The starting design was a nanobody that sat against its target, a bacterial HNH nuclease domain-containing protein, using all three of its CDR loops and a little of its framework.

Target sequence: MAFSEETIQQVWEKATPVAGNDPAVWRQDQCKAWIGRRFYGNRNSEYGWEIDHIVPVSKGGTDNLSNLRPLQWDNNASRQNDRLVCKITASGTHNTEK

Starting nanobody sequence: QVQLQESGGGLVQAGGSLRLSCAASGSTSGIDAMGWYRQAPGKQRELVAAIDIDGYKLYANSVKGRFTISRDNAANTVYLQMNSLKPEDTAVYYCNVLLYSDRPSGPTYWGQGTQVTVSS

Here is the predicted structure of the unmutated complex.
């Protein structure tokens, strides 16, 4: 069990809305990659996203909302030295590697 | 093609309540999100509340705790219960419908708008 639906929704709401897009359905992560609300946990979609601990659990990070951020799944997988390295960003309606 | 029929606007005293309804008809099998936006004179249109097909809800911070969005998927109708209304809620309220798309920027439809006026 990772996160409650309430937590998933609260983390979704931290993602960046984009003009011309319904913010309940489409937003961008902090790397400006597209994410779709329905694709939470779906690594088979380019718009799949996950909840990232800003401070990792292994280093004492908690599940407090302030320590959680939404990331497109490939951006989530590309951390280096506990730092976010933005691999994926939006191009038009798609995501692309930087 | 989706047609939207809004109802429930009007004039109300501060502290009062209104319930907006928006029924979608036509090619409705692909509706994903439904919601309400509002625009006051001299301001940009802003999101008030949205609800997607799975029931996930989003509210503007200014209306949290006072407004409740709900939908009846069988009737393709979205509702906005507006309680504890304030003069700053005065605006034209627009129904908005997003059709499902596997990509951002999918097709949307707008209602003609319904006036809500809250007197002090």
């Amino acid at each position: 069990m990772a996160f409650s639906e309430e937590t998933i929704q609260q983390v979704w709401e931290k993602a960046t809305p984009v003009a011309g897009n319904d913010p309940a359905v489409w937003r961008q992560d902090q790397c400006k990659a597209w994410i779709g609300r329905r694709f939470y946990g779906n690594r088979n979609s380019e718009y799949g996203w996950e909840i990232d601990h800003i401070v990792p659990v292994s280093k004492g990070g908690t599940d407090n909302l302030s320590n959680l951020r939404p990331l497109q799944w490939d951006n989530n997988a590309s951390r280096q030295n506990d730092r976010l390295v933005c691999k994926i960003t939006a191009s038009g309606t798609h995501n692309t590697e930087k | 093609q989706v047609q939207l029929q809004e109802s429930g606007g009007g004039l109300v005293q501060a502290g009062g309540s209104l319930r907006l309804s928006c029924a979608a008809s036509g090619s409705t099998s692909g509706i994903d999100a439904m919601g309400w936006y509002r625009q006051a004179p001299g301001k940009q249109r802003e999101l008030v509340a949205a609800i997607d097909i799975d029931g996930y809800k989003l509210y503007a911070n200014s209306v949290k705790g006072r407004f409740t969005i709900s939908r009846d998927n069988a009737a393709n109708t979205v509702y906005l219960q507006m309680n504890s209304l304030k003069p700053e809620d005065t605006a034209v309220y627009y129904c908005n419908v997003l059709l499902y798309s596997d990509r951002p920027s999918g097709p949307t439809y707008w209602g003609q708008g319904t006036q809500v006026t809250v007197s002090s």

Residues are numbered sequentially along each chain, not by an antibody scheme. Every structure and every effect on binding described here came from computer prediction, not from measurement.

In the nanobody's CDR1, Asp32 formed a salt bridge with target Arg38. In CDR2, Tyr56, Lys57 and Leu58 lay along the helix bearing target Glu5, Gln9 and Glu13, and framework Lys64 paired with that Glu13. CDR3 ran from Leu98, against target Asp22 and Val25, to Pro104, among the target's aromatic rings, and Ser105, at target Asn21.

Each trial made two substitutions in the parent, meaning the best design up to that point.

## Trial 1: positions 98 and 103

Changing leucine 98 to isoleucine and arginine 103 to lysine made predicted binding far weaker, leaving no reliable pose. In the parent, Leu98 had rested on target Asp22 and Val25, while Arg103 lay against target His94 and hydrogen-bonded to it. Isoleucine branches closer to the backbone and lysine lacks arginine's flat guanidinium group, so either could have disturbed the fit.

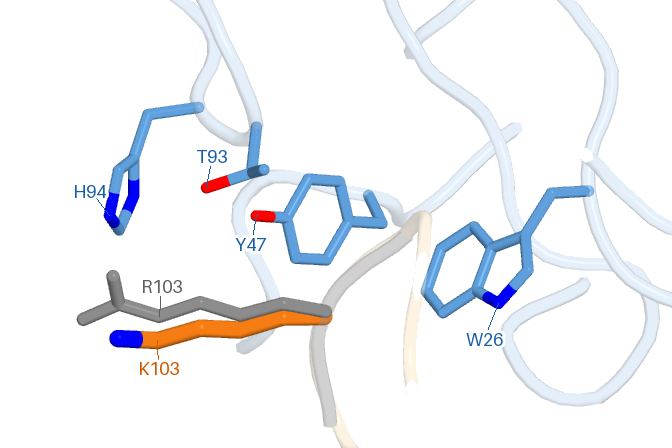
Arginine 103 to lysine near target Tyr47 and His94, with the old side chain gray, the new one orange and target residues blue. Dashes in these pictures mark polar contacts in a single prediction; only those that persist from model to model count as bonds in the text.

## Trial 2: positions 56 and 58

With tyrosine 56 to lysine and leucine 58 to valine, the modelled interaction got much weaker and the nanobody could not be placed with confidence. Tyr56 had hydrogen-bonded to target Glu5 and packed against Glu5 and Arg37; Leu58 had covered target Glu13, Pro23 and Ala24. Lysine may have been unwelcome beside the positive Arg37, and valine may have been too short.

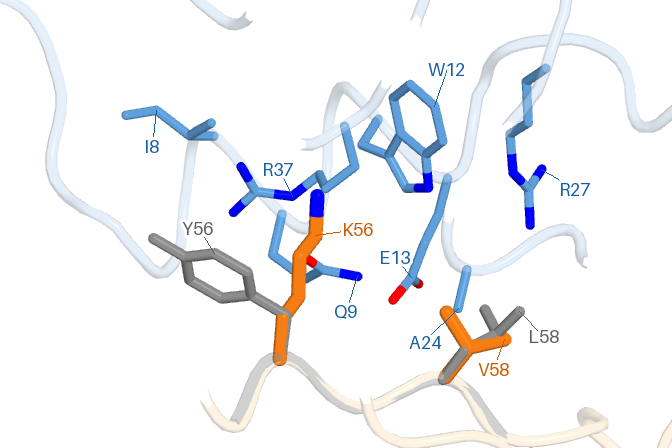
Tyrosine 56 to lysine and leucine 58 to valine, overlaid on the parent's pose near target Gln9, Glu13, Ala24 and Arg37.

## Trial 3: positions 98 and 100

Leucine 98 to isoleucine, now with tyrosine 100 to methionine, greatly weakened predicted binding. No dependable pose emerged. Tyr100 had lain against target Arg38, and an aromatic ring can offer arginine a broad face that methionine cannot. Ile98 had now appeared in two losses, though never alone.

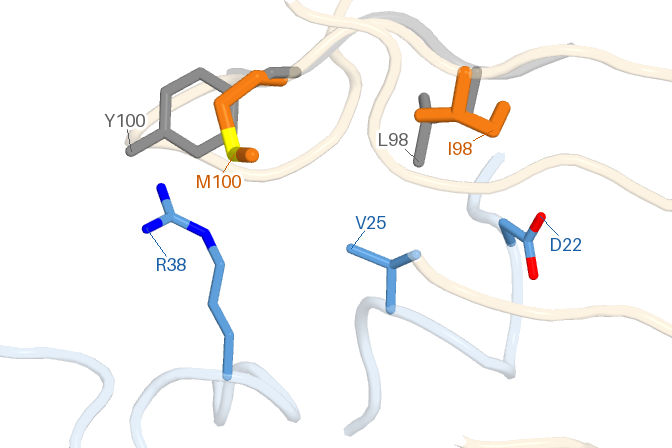
Leucine 98 to isoleucine and tyrosine 100 to methionine, with target Asp22, Val25 and Arg38.

## Trial 4: positions 104 and 105

The modelled interaction became far weaker after proline 104 to glycine and serine 105 to tyrosine, and the pose was uncertain. Pro104 had nestled among target Trp26, Trp34, Tyr47 and Thr93. Glycine offers neither a ring to pack there nor proline's restraint on the loop. Tyrosine may also have crowded the spot where Ser105 had hydrogen-bonded to target Asn21.

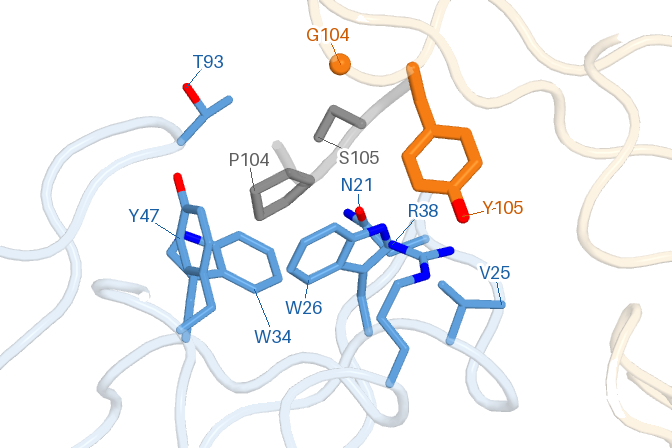
Proline 104 to glycine and serine 105 to tyrosine, overlaid on the parent's pose beside target Asn21, Trp26, Trp34 and Tyr47.

## Trial 5: positions 58 and 101

Leucine 58 to glutamate and serine 101 to arginine gave much weaker predicted binding, and the nanobody shifted. Glu58 left leucine's patch and only grazed target Arg38 and Asn42. Arg101 found no stable partner, whereas Ser101 had made a backbone hydrogen bond with Arg38.

Binder Arg103 gained packing on target Tyr47, but three contacts from binder to target disappeared: Tyr56 to Arg37, Lys64 to Glu13 and Leu98 to Asp22. Repulsion was a plausible cause, since each new charge was introduced beside a like one on the target.

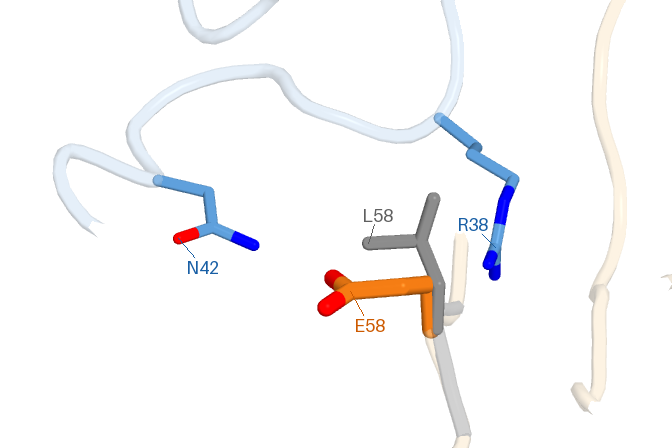
Leucine 58 to glutamate, with the parent laid onto the new pose near target Arg38 and Asn42.

## Trial 6: positions 98 and 104

Predicted binding fell sharply with leucine 98 to phenylalanine and proline 104 to alanine, and no trustworthy pose remained. Phenylalanine may have been too bulky for leucine's place on target Asp22 and Val25. Alanine, for its part, would fill less of the aromatic site than proline had.

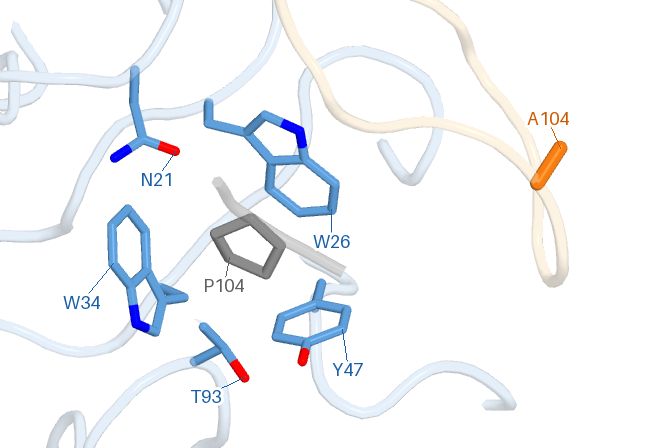
Proline 104 to alanine, overlaid on the parent's pose among target Trp26, Trp34, Tyr47 and Thr93.

## Trial 7: positions 100 and 105

Tyrosine 100 to aspartate with serine 105 to leucine left the modelled interaction far weaker, without a settled pose. Aspartate might seem a natural partner for target Arg38, but it gave up the ring that had packed there. Leucine's side chain, meanwhile, could not hydrogen-bond to target Asn21.

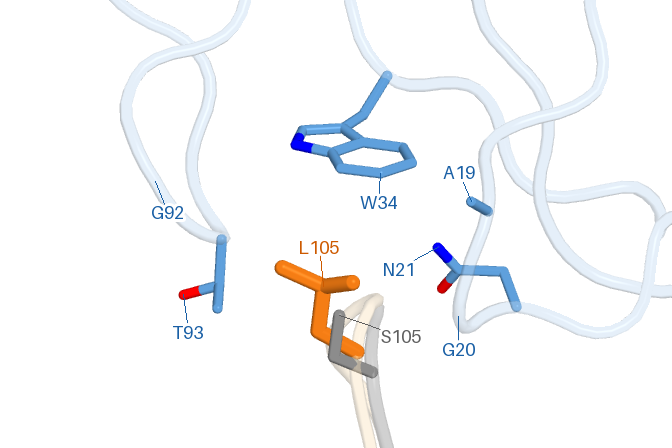
Serine 105 to leucine beside target Gly20, Asn21, Trp34 and Thr93.

## Trial 8: positions 32 and 102

Aspartate 32 to glutamate and aspartate 102 to proline strengthened the modelled interaction, and this variant became the parent. Glu32 kept the salt bridge with target Arg38 and, being one carbon longer, also packed against target Val25. Pro102 only brushed target Trp26, Arg38 and Tyr47, much as aspartate had brushed the two rings, so any benefit may have come from stiffening CDR3. The gain came even though Arg103 lost its hydrogen bond to target His94.

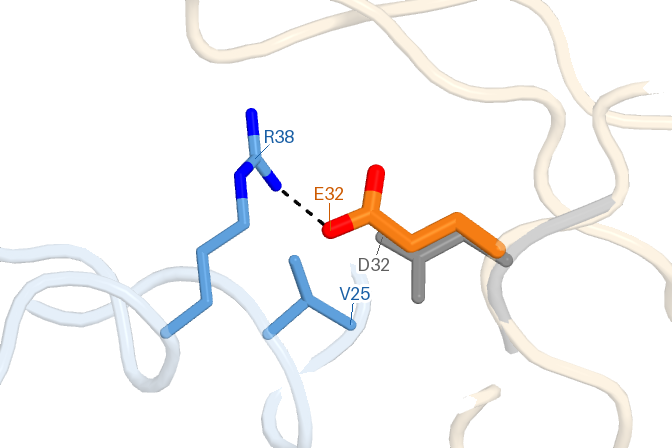
Aspartate 32 to glutamate, with target Val25 and Arg38.

## Trial 9: positions 30 and 108

After glycine 30 to asparagine and threonine 108 to glutamine, predicted binding was stronger, and both were carried forward. Position 30 made no lasting target contact before or after. Thr108 had made none either, but the longer Gln108 hydrogen-bonded to the backbone of target Gly20. That bond was the likelier explanation, although the substitutions were not separated.

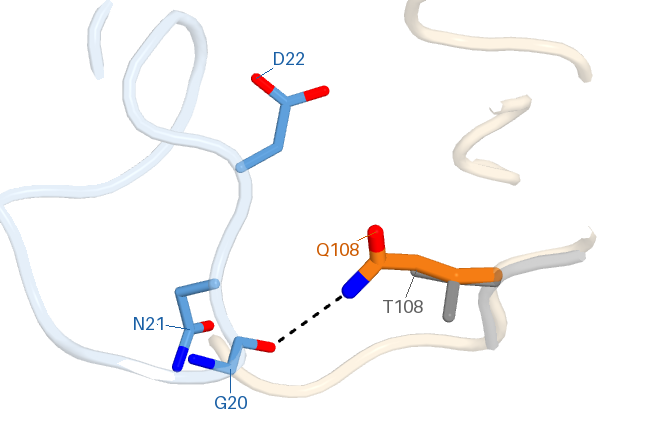
Threonine 108 to glutamine beside target Gly20, Asn21 and Asp22.

## Trial 10: positions 33 and 104

Alanine 33 to tyrosine and proline 104 to serine made the modelled interaction much weaker, with no credible pose. Ala33 had just skimmed target Asp22 and Val25, perhaps in a gap too narrow for tyrosine. Serine put a small polar group where proline had packed against aromatic rings.

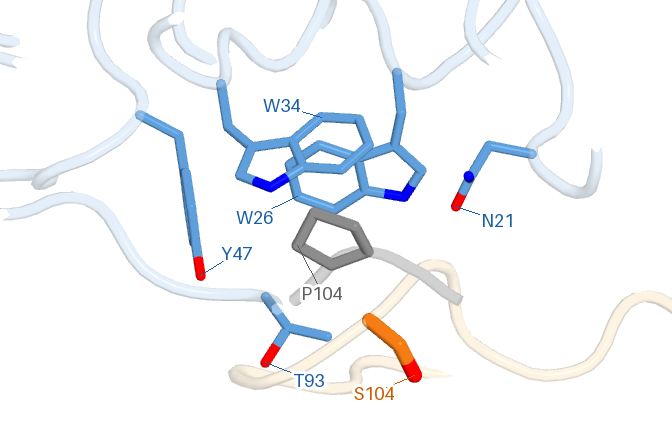
Proline 104 to serine among target Trp26, Trp34, Tyr47 and Thr93.

## Trial 11: positions 32 and 33

Pairing glutamate 32 to phenylalanine with alanine 33 to tyrosine also yielded far weaker predicted binding and an unresolved pose. Phenylalanine could not keep the salt bridge with target Arg38, and two adjacent rings may have overfilled the space by target Val25.

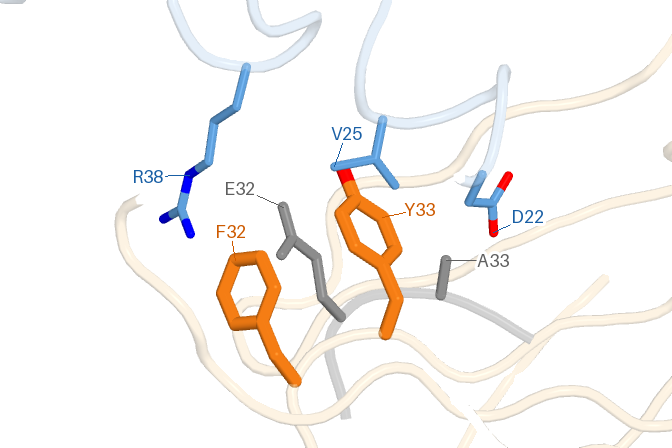
Glutamate 32 to phenylalanine and alanine 33 to tyrosine, with target Asp22, Val25 and Arg38.

## Trial 12: positions 32 and 102

Glutamate 32 to aspartate and proline 102 to aspartate, which restored the starting residues, weakened predicted binding. Asp32 still paired with target Arg38 but no longer packed on Val25, and position 102 remained marginal. Binder Lys57 also lost its backbone hydrogen bond to target Gln9. This supported trial 8 without showing which substitution mattered more.

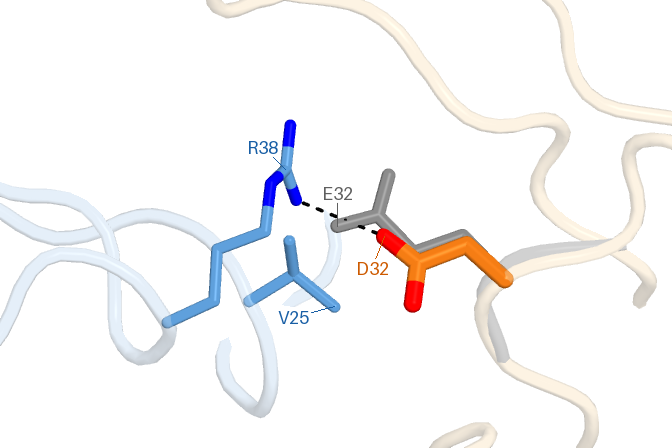
Glutamate 32 to aspartate near target Val25 and Arg38.

## Trial 13: positions 56 and 57

The modelled interaction got weaker with tyrosine 56 to leucine and lysine 57 to tyrosine. Leu56 still touched target Glu5 but lost both the hydrogen bond to it and the packing against target Arg37. Tyr57 kept the bond to target Gln9, which used the backbone. The contacts therefore pointed to position 56 as the probable cause.

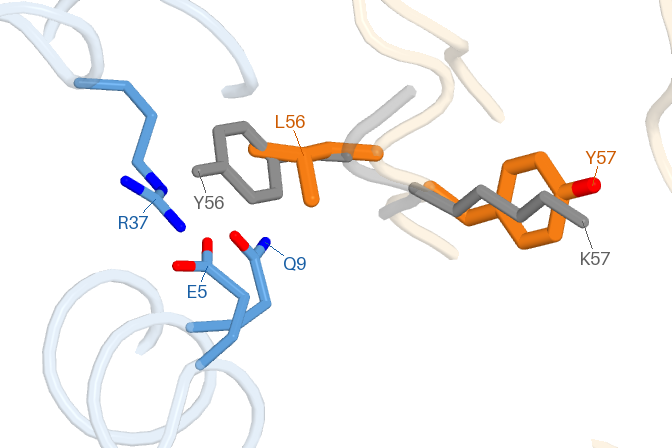
Tyrosine 56 to leucine and lysine 57 to tyrosine, with target Glu5, Gln9 and Arg37.

## Trial 14: positions 100 and 104

Tyrosine 100 to methionine and proline 104 to arginine weakened predicted binding severely, and no convincing pose was found. Methionine again removed the ring from target Arg38. Arginine can stack on aromatics, but it was probably too long and flexible for proline's compact site.

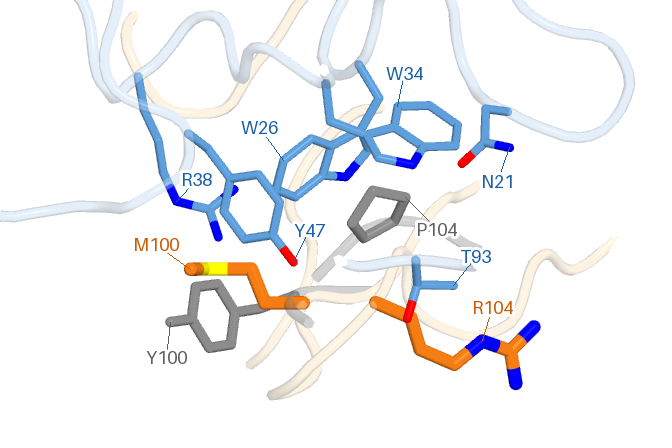
Tyrosine 100 to methionine and proline 104 to arginine, overlaid on the parent's pose near target Trp26, Trp34, Arg38 and Tyr47.

## Trial 15: positions 58 and 100

With leucine 58 to proline and tyrosine 100 to proline, the modelled interaction was far weaker and the placement unreliable. Leucine had packed on target Glu13, Pro23 and Ala24, and tyrosine on target Arg38. Proline has less reach than either and may also have distorted both loops.

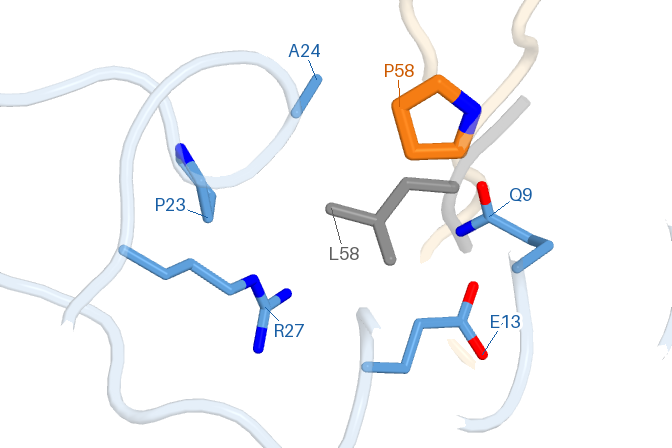
Leucine 58 to proline beside target Glu13, Pro23 and Ala24.

## Trial 16: positions 56 and 105

Tyrosine 56 to histidine and serine 105 to asparagine produced stronger predicted binding and a new parent. His56 kept the hydrogen bond to target Glu5 and the packing on Arg37, and added a hydrogen bond to Arg37, though it no longer packed on Glu5. Histidine can both donate and accept hydrogen bonds, which plausibly suited these oppositely charged partners. Asn105 preserved the backbone and side-chain bonds with target Asn21 and newly packed against target Thr93. Either substitution could have contributed.

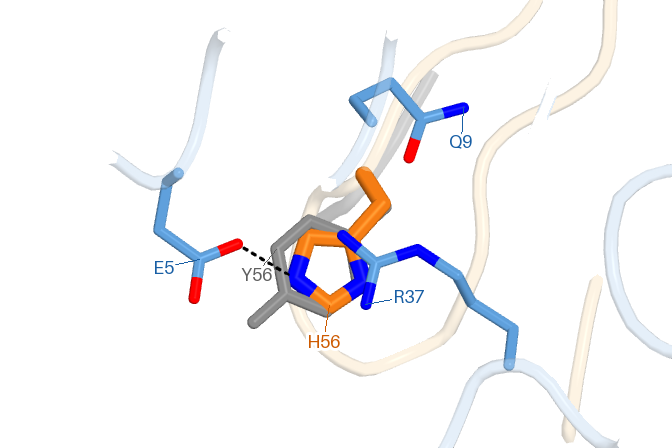
Tyrosine 56 to histidine, with target Glu5, Gln9 and Arg37.

## Trial 17: positions 103 and 105

Arginine 103 to tyrosine and asparagine 105 to glutamine left predicted binding essentially unchanged, so the parent was kept. Arg103 had by now been resting on target Tyr47 and His94, whereas Tyr103 lay against Tyr47 and Thr93. Gln105 retained the backbone bond with target Asn21 and the packing on Thr93 but lost the side-chain bond. Both changes may have been tolerated, or they may have offset each other.

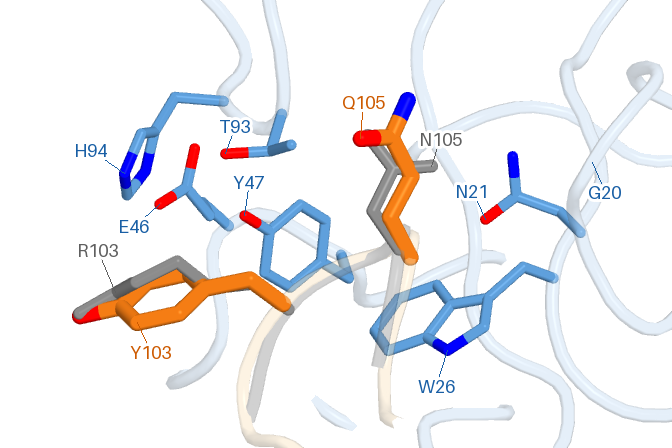
Arginine 103 to tyrosine and asparagine 105 to glutamine, near target Asn21, Tyr47, Thr93 and His94.

## Trial 18: positions 52 and 103

Combining aspartate 52 to tryptophan with arginine 103 to tyrosine made the modelled interaction far weaker, with no secure pose. Since Tyr103 had been accommodated in trial 17, tryptophan was the stronger suspect. Asp52 had only lightly touched target Arg37, but a large indole may not have fitted there, and a negative charge near that arginine was lost.

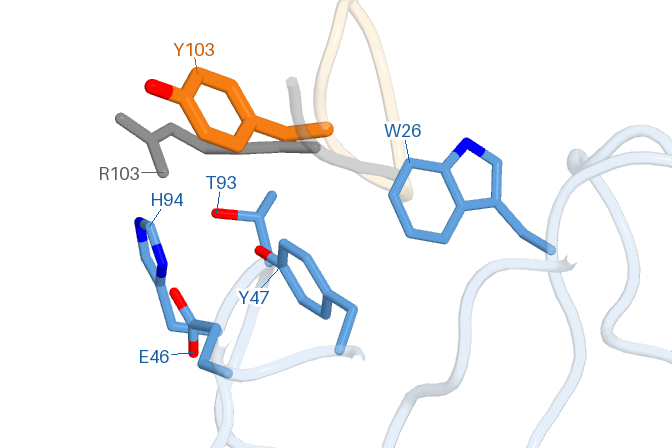
Arginine 103 to tyrosine near target Trp26, Tyr47, Thr93 and His94.

## The best design

The variant from trial 16 was the best overall, with a confidently modelled interface and far stronger predicted binding than the start. It carried Glu32 and Pro102 from trial 8, Asn30 and Gln108 from trial 9, and His56 and Asn105 from trial 16.

Final nanobody sequence: QVQLQESGGGLVQAGGSLRLSCAASGSTSNIEAMGWYRQAPGKQRELVAAIDIDGHKLYANSVKGRFTISRDNAANTVYLQMNSLKPEDTAVYYCNVLLYSPRPNGPQYWGQGTQVTVSS

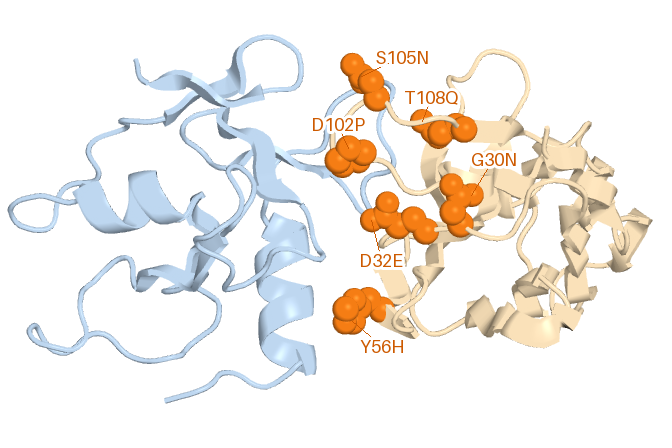
The whole final complex, with the target pale blue, the nanobody pale orange and side chains that differ from the start as orange spheres.

## What this target wanted from a binder

The predictions favored keeping a core of packing residues: Pro104 among target Trp26, Trp34, Tyr47 and Thr93; Tyr100 against target Arg38; Leu98 on target Asp22 and Val25; and Leu58 on target Glu13, Pro23 and Ala24. Every variant that altered one of these was predicted to bind far more weakly, although each also carried a second substitution.

Around that core, they favored polar side chains of suitable reach. These were glutamate at 32 for target Arg38 and Val25, accompanied by proline at 102; histidine at 56 for target Glu5 and Arg37; asparagine at 105 for target Asn21 and Thr93; and glutamine at 108 for the backbone of target Gly20. The best design also retained backbone bonds from Lys57 to target Gln9 and Ser101 to target Arg38, the salt bridge from Lys64 to target Glu13, and framework Leu47 against target Pro23. Position 103 appeared to accept either arginine or tyrosine against target Tyr47.

The predictions argued against bulky aromatics at binder positions 32, 33 and 52, against hydrophobic or bulky replacements for the hydrogen-bonding residues at 56 and 105, and against placing like charges beside target Glu13, Arg37 or Arg38.